# Editing a minibinder against a fungal CoA-binding domain-containing protein

Let's begin with the surface the binder covered. On our target, a CoA-binding domain-containing protein from Ustilaginomycotina, this was a patch of loops and neighbouring helices. It offered hydrophobic side chains, exposed backbone, several lysines and an acidic stretch of loop.

Here is the target: MANAHINTALDSFFNASKYAVVGASKDPSKFGNKVLKWYQTNHLDATPIHPKEAEIENIRTQRDVAHFLDTAGTTADKIAISVVTPPKISLAVVQKGLQEQGIATFWLQPGAEDADLISWVKSQPNAIQERIIYGGPCILVSGRQLAADKGKL

And here is the starting minibinder, 89 residues long: SSKEKMIEEQMEKLSNALLDKIDKAYKSGKISKETAKILKLEAKFMAEWFKEQVEESDDEDYEEVYNNYQQRVQMLKEKLEEYAKEKSQ

Co-folded model of the target and the binder:
Amino acid sequence: MANAHINTALDSFFNASKYAVVGASKDPSKFGNKVLKWYQTNHLDATPIHPKEAEIENIRTQRDVAHFLDTAGTTADKIAISVVTPPKISLAVVQKGLQEQGIATFWLQPGAEDADLISWVKSQPNAIQERIIYGGPCILVSGRQLAADKGKL
Amino acid sequence: SSKEKMIEEQMEKLSNALLDKIDKAYKSGKISKETAKILKLEAKFMAEWFKEQVEESDDEDYEEVYNNYQQRVQMLKEKLEEYAKEKSQ
């Protein structure tokens, strides 16, 4: 069931040593900023990913996941990524990250996924489905409690 | 634009109906205060996210954004119903 896969994905997510936020924003009113700040408040090492900004919230940005991987100083299987982008961008990032780049886990914020993305996830092997958090949990609402439950905090 | 404003008003109606449904479930004892708080925050953040998406989209994309929002509202309603069933058992 999707709940069992998502619980396993939460274990994988909080086992990561480095994080990134795809769709990070310098605008404090936007969710890409709020999610990045959630990591900062909880003392987790998160890098903003943005195609144009040089710096967000006093952190050097990386222009995409590939560039982040080149500079992260750890392996992709120790990296987990929050996704705060429109669904078509989210699908492309998740597909490449899971199928080609070896990223441990993606956490899709509510609204970053759509029916097409969810269908794609459900059509994948269990090993892929266990690396994606989707369908409702918001890191801003439940992330601290879930992190504590998984021994990260 | 008038199309943007109309879509935002339609989304606001869905959001208010969902928040009302959560409140009614709490007041009738079907879910705990803590569960209601979590679901209301998720619903409010989701509505703000979709408003952001509409404001950043072209007119031709508004229907797609609205349809996705409807699906996410339905998912939250199902989550609410699941919590209510668990408490009643």

The binder's second helix ran from target V141, past F31 and G111, to K30. Its third helix lay along target E113 and D114. Each mutant was made from the best design so far, the incumbent, and compared with it. Nothing here was measured: the structures were computed, and each change in binding reflects how a model judged the predicted interface.

## 1. E52Q+M75G

We start with E52Q+M75G, which was predicted to be neutral. On helix 2, Q52 still rested against target K30 and added a hydrogen bond to the backbone of S29. On helix 3, glycine gave up methionine's contact with target G135. Salt bridges from binder E48 to target K34 and binder R72 to target E113 also disappeared. Gains and losses may have cancelled, and the starting design remained the incumbent.

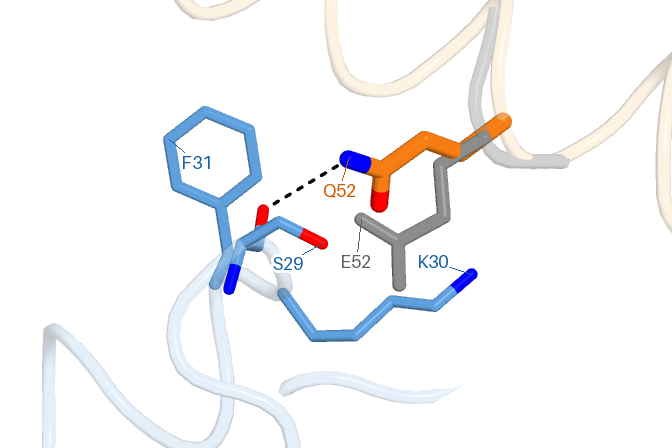
E52Q beside target S29, K30 and F31, with the old side chain in gray, the new one in orange and target residues in blue. In every panel, a dashed line is a polar contact in that particular model; the text counts only contacts that most of the models share.

## 2. E42R+N68R

With E42R+N68R, predicted binding was far weaker. Binder E42 had leaned on target V141, while N68 had hydrogen-bonded to the backbone of target E113 and touched D114. The mutant could not be placed reliably, so we cannot tell which bulky, positive arginine was the trouble.

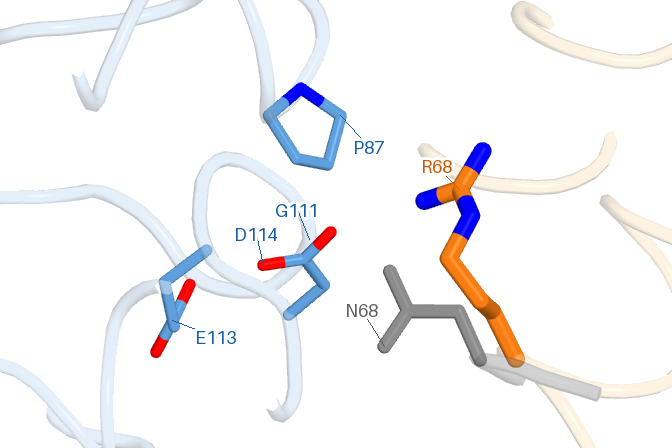
N68R near target P87, G111, E113 and D114.

## 3. E52D+R72K

E52D+R72K preserved both charges and was predicted to diminish binding. D52 formed a salt bridge with target K30, and K72 traded arginine's salt bridge with target E113 for a hydrogen bond to its backbone. Meanwhile, binder W49 exchanged target V84 for A112 and lost its hydrogen bond to G111. The shorter side chains may have seated the binder differently.

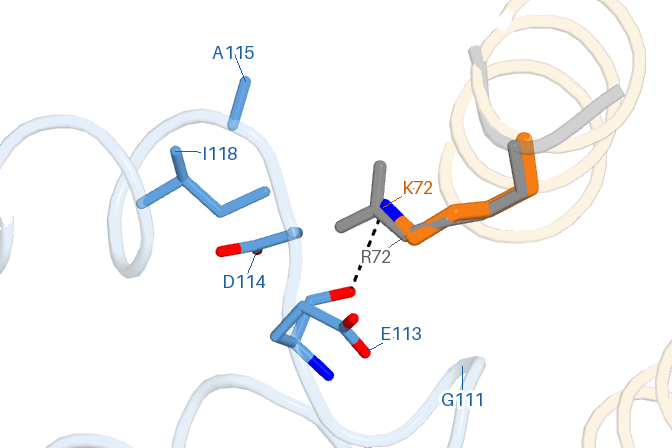
R72K alongside target E113, D114 and their neighbours.

## 4. F50I

On its own, F50I was predicted to be deleterious. The phenylalanine on helix 2 had lain against target G111, which isoleucine only grazed. Glycine leaves the backbone exposed, and a long, flat ring probably covered it better than a short, branched side chain.

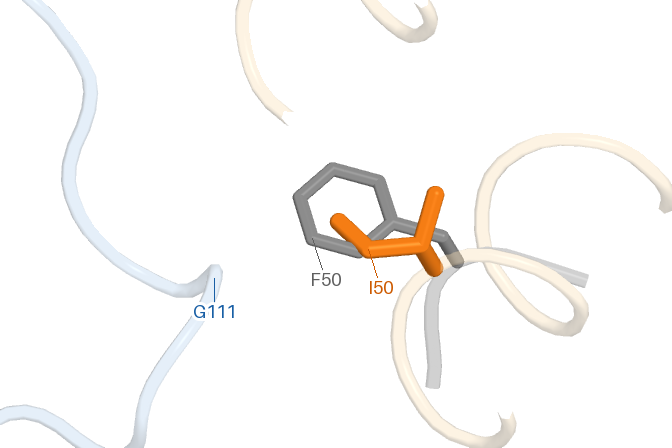
F50I opposite target G111.

## 5. E8K

The charge reversal E8K left predicted binding essentially unchanged. This position sat on helix 1, where neither side chain made lasting contact with the target. The edit was not kept.

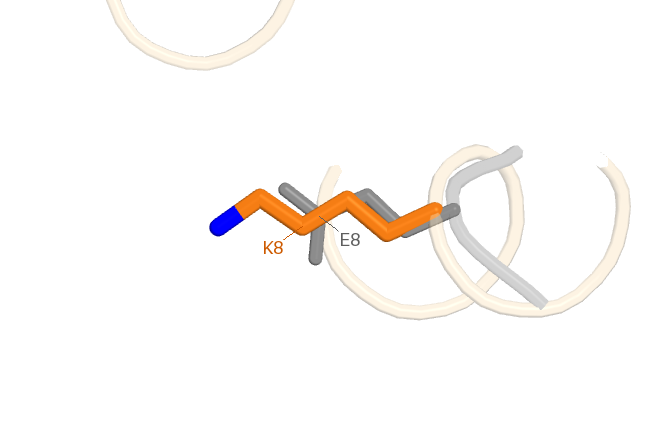
E8K, with no target residue near enough to be drawn.

## 6. N68K+R72K

Next came N68K+R72K, predicted to diminish binding sharply. In the incumbent, N68 bonded to the backbone of target E113 and R72 paired with its charge; the mutant had no dependable placement. Both mutants with a positive residue at 68 had now fared badly, hinting that this acidic loop needed a particular hydrogen-bond geometry more than extra charge, though neither isolated that edit.

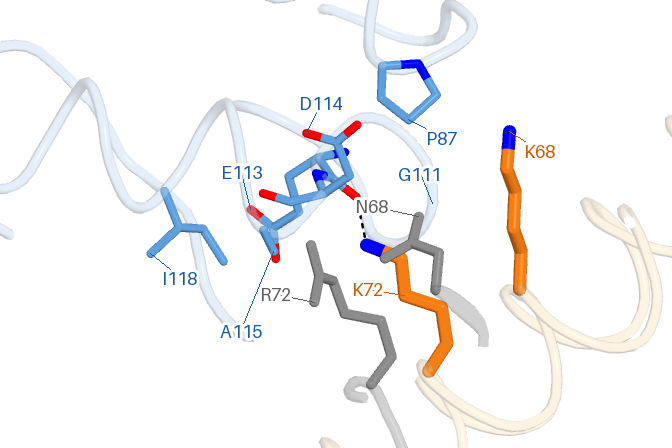
N68K and R72K around target G111, E113 and D114.

## 7. E52S

Predicted binding was much weaker after E52S alone. Glutamate had lain along target K30, and with serine there the binder's position became uncertain. Since glutamine had been tolerated in the first mutant, a long polar side chain seemed to matter more than the negative charge itself.

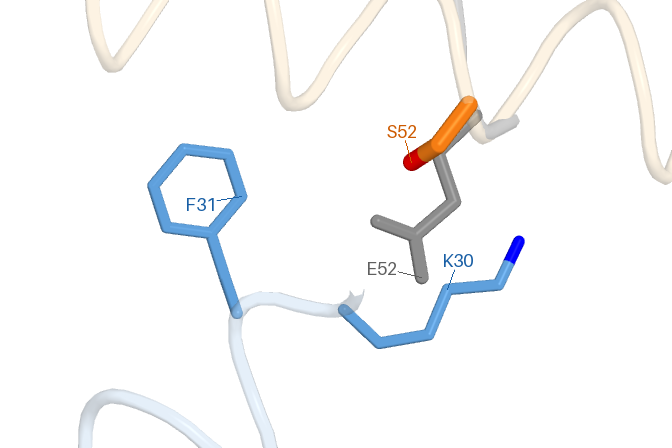
E52S next to target K30 and F31.

## 8. R72M+K79R

R72M+K79R, both on helix 3, was predicted to boost binding. Methionine gave up the salt bridge to target E113 but nestled among P110, E113 and G135. Where K79 had only brushed target G136, R79 settled against P137. Binder M46 also reached target P110, while binder E48 lost its salt bridge to K34. Broader coverage of these proline-containing loops may have helped, and this mutant became the incumbent.

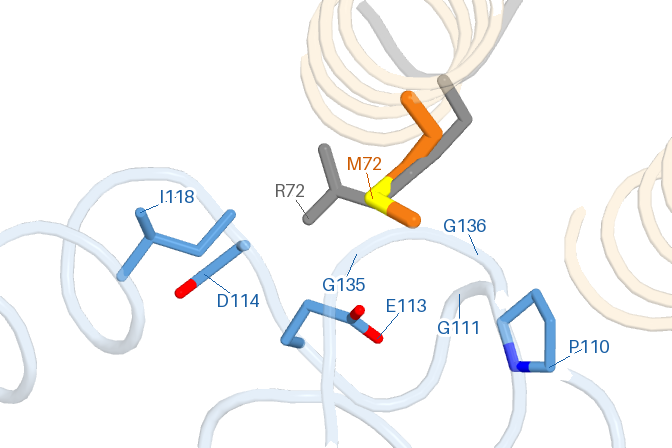
R72M among target residues including P110, E113 and G135.

## 9. K3L+M72R

K3L+M72R restored the arginine, and predicted binding was stronger again. Position 3, on helix 1, made no sustained target contact before or after. R72 lay against target E113 and D114, and binder E42 gained target C138, but the new contacts with both prolines vanished. These contacts do not readily explain the gain, and neither edit can take sole credit. The new incumbent was the starting design with K3L+K79R.

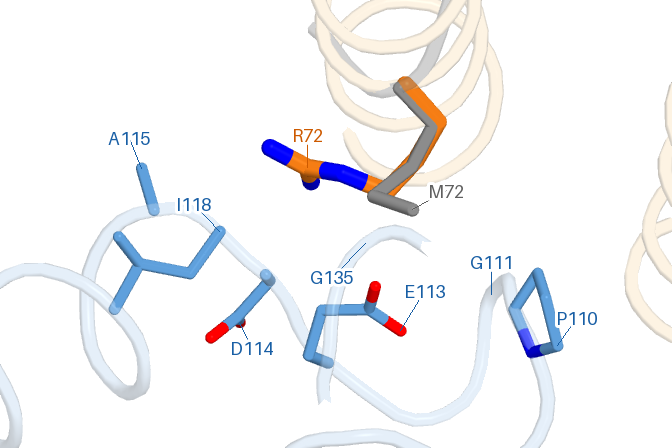
M72R with target P110, E113, D114 and G135 nearby.

## 10. L41F+E52I

The pair L41F+E52I was predicted to be severely deleterious. On helix 2, L41 had met target V141 and E52 had met K30, but no trustworthy arrangement emerged for their replacements. Losing the long polar residue at 52 echoed the serine result, although the larger ring at 41 may also have interfered.

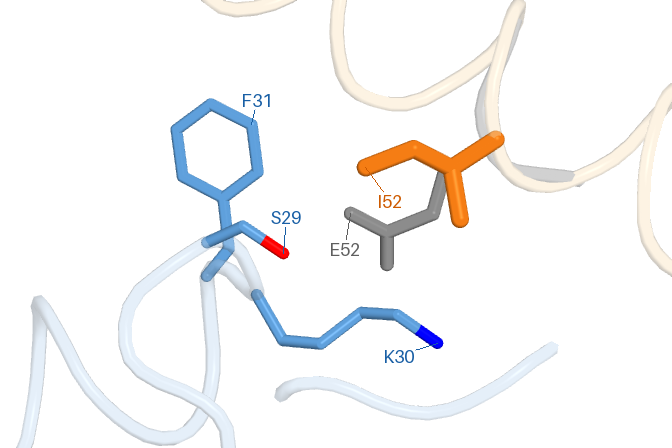
E52I near target S29, K30 and F31, with the mutant superimposed on the earlier design's pose.

## 11. R72S

R72S was predicted to diminish binding. Arginine had stretched along target E113 and D114, whereas serine scarcely reached G111 and E113. Other contacts shifted too: binder Q71 gained a hydrogen bond to the backbone of target A115, while W49 lost its bond to target G111 and E42 left target C138. Position 72 apparently needed length to reach the acidic loop.

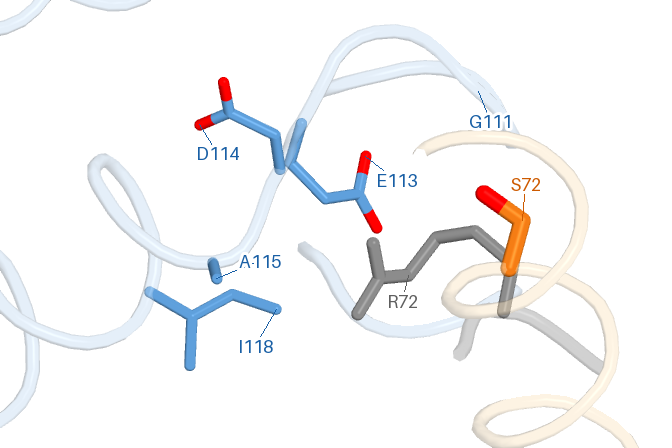
R72S facing target G111, E113 and D114.

## 12. I38L+E52K

For I38L+E52K, predicted binding fell steeply. The original residues had touched target V141 and K30, respectively, and the mutant could not be positioned with confidence. Repulsion between the new lysine and target K30 is a plausible cause, but I38L was never tested separately.

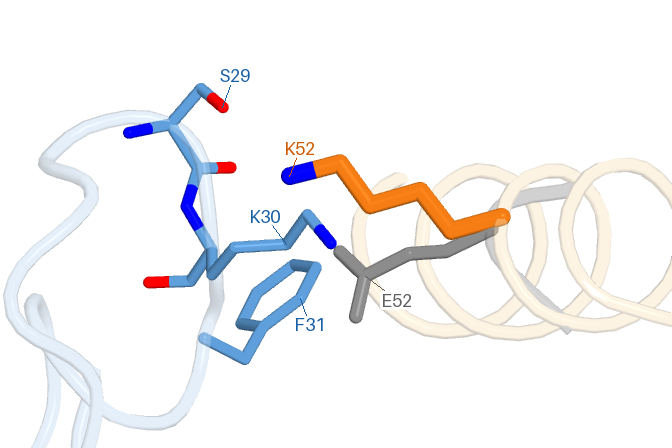
E52K by target S29, K30 and F31, with the mutant overlaid on the earlier design's pose.

## 13. W49Y+R72K

W49Y+R72K came out neutral in the prediction. Tryptophan had sat among target F31, V84, T85 and G111, bonding to the G111 backbone. Tyrosine kept F31, lay along Q109 through A112 and bonded to the T85 backbone instead. K72 left target D114 and bonded to the E113 backbone, while binder Q53 took over bonding to G111. The site seemed to accept a different aromatic ring, but the incumbent stayed.

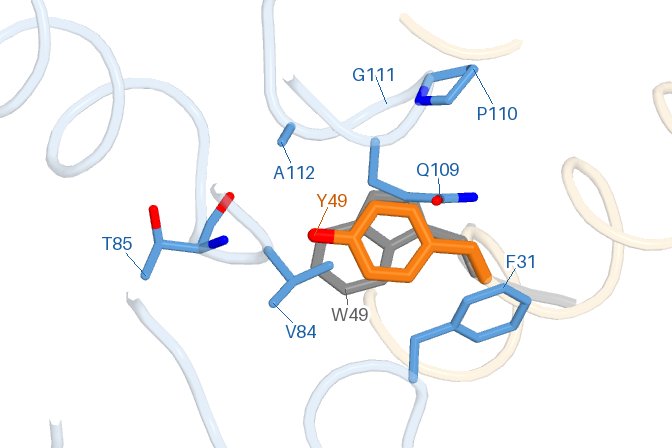
W49Y amid target F31, V84, T85 and Q109 through A112.

## 14. E48A+R72Y

E48A+R72Y was predicted to weaken binding greatly. A48 still touched target F31, and Y72 rested on P110, G111 and E113, hydrogen-bonding to E113 and the G111 backbone. Elsewhere, binder I38 lost target V141, E42 lost C138, and N68 lost its backbone bond to E113. Attractive local contacts may have come at the expense of the wider fit, with either edit potentially responsible.

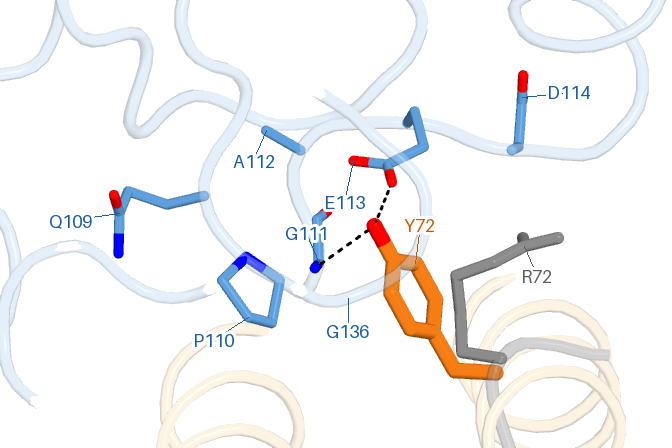
R72Y against target Q109 through D114 and G136.

## 15. E48D

Shortening a helix 2 side chain with E48D was predicted to be deleterious. Both acids touched target F31; elsewhere, binder M46 gained target P110 and E42 lost C138. The contacts offer no clear explanation, although aspartate's shorter reach and lower helix propensity are possibilities.

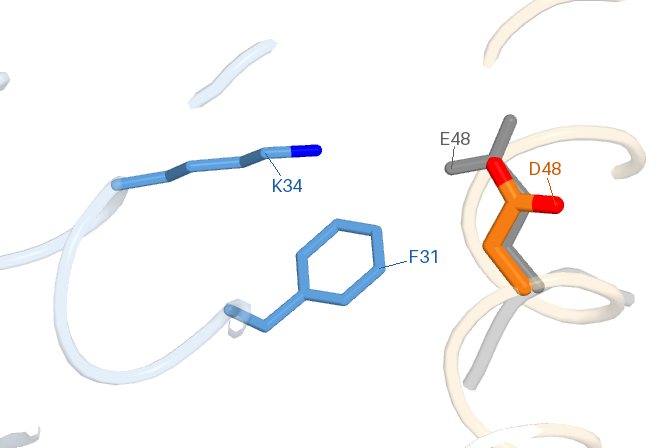
E48D beside target F31 and K34.

## 16. W49F

With W49F, predicted binding was stronger. Phenylalanine retained target F31, V84 and G111, let go of T85, and added Q109 and A112. It could not donate tryptophan's hydrogen bond to the G111 backbone, but binder Q53 supplied one, and binder M46 met target P110. The smaller ring, with no polar group to satisfy, probably fitted these loops better. W49F joined K3L+K79R in the incumbent.

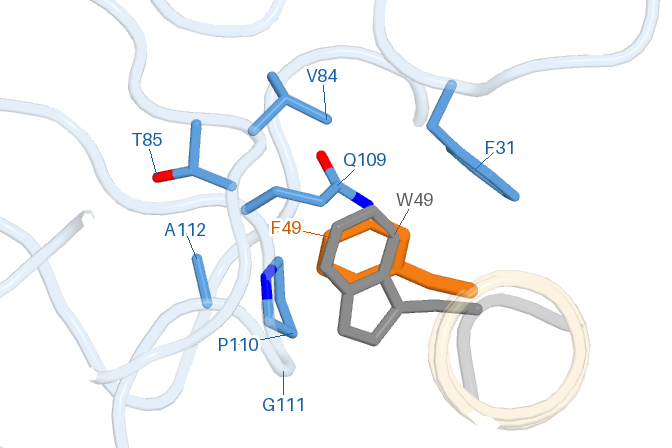
W49F surrounded by target F31, V84, T85 and Q109 through A112.

## 17. E56N

E56N made no appreciable difference to predicted binding. Glutamate on helix 2 had formed a salt bridge with target K30, which asparagine hardly reached. That pairing seemed dispensable, as surface salt bridges often are, and the edit was not carried forward.

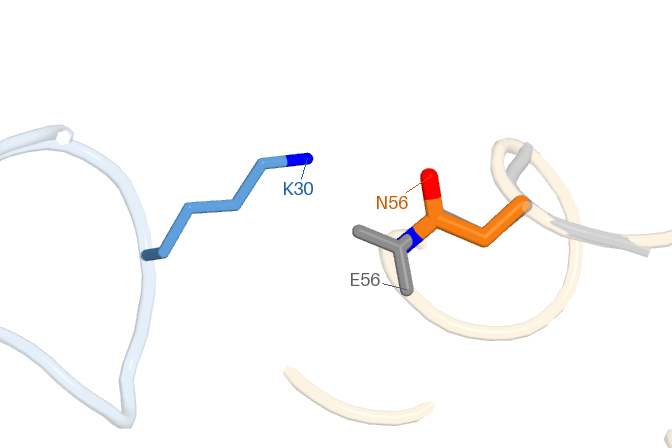
E56N near target K30.

## 18. F45H+E78L

F45H+E78L was predicted to be neutral. Histidine covered target F31, L140 and V141 just as phenylalanine had, suggesting that another flat ring could serve. Position 78 on helix 3 stayed out of the interface, and a salt bridge between binder E64 and target K88 was lost. The incumbent was retained.

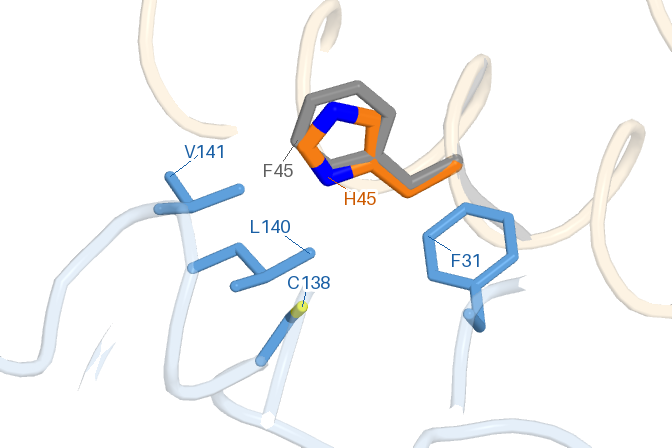
F45H with target F31, C138, L140 and V141.

## The resulting design and what the target wants

The best design overall was mutant 16, carrying K3L+W49F+K79R. Its interface was modelled with confidence, and its predicted binding was far stronger than the starting design's.

Here is its sequence: SSLEKMIEEQMEKLSNALLDKIDKAYKSGKISKETAKILKLEAKFMAEFFKEQVEESDDEDYEEVYNNYQQRVQMLKERLEEYAKEKSQ

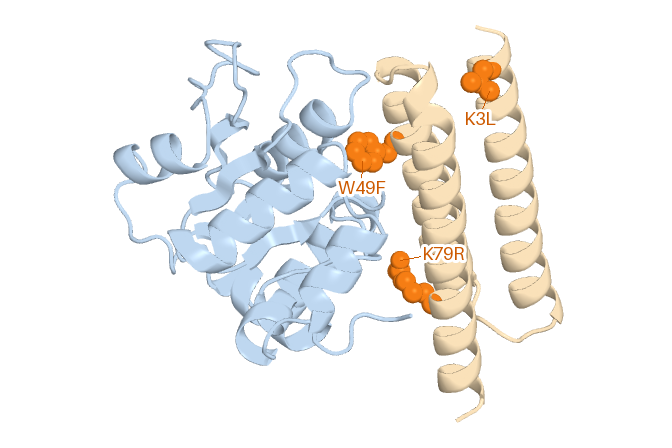
The whole final complex, with the target in pale blue, the binder in pale orange and the side chains of K3L+W49F+K79R as orange spheres.

So what should we take away? Along binder helix 2, the predictions favored aromatic rings over the target loop around G111: phenylalanine ahead of tryptophan at 49, and ahead of isoleucine at 50. Binder I38, L41, E42 and a ring at 45 covered the patch around target V141, though none was edited alone. Beside target K30 and F31, the predictions favored glutamate at 48 and a long polar residue at 52, glutamate or perhaps glutamine.

On helix 3, they favored keeping N68 on the backbone of target E113, with a long side chain such as arginine at 72. L3 and R79 arrived in improved mutants, but neither held a steady contact in the final complex, and their individual contributions remained unresolved.

The clearest things to avoid were shorter side chains at binder positions 48, 50, 52 and 72. On the less direct evidence of paired edits, the predictions also disfavored positive charge at 42, 52 or 68, isoleucine at 52 and tyrosine at 72. Across this surface, they appeared to favor reach and shape over any individual salt bridge.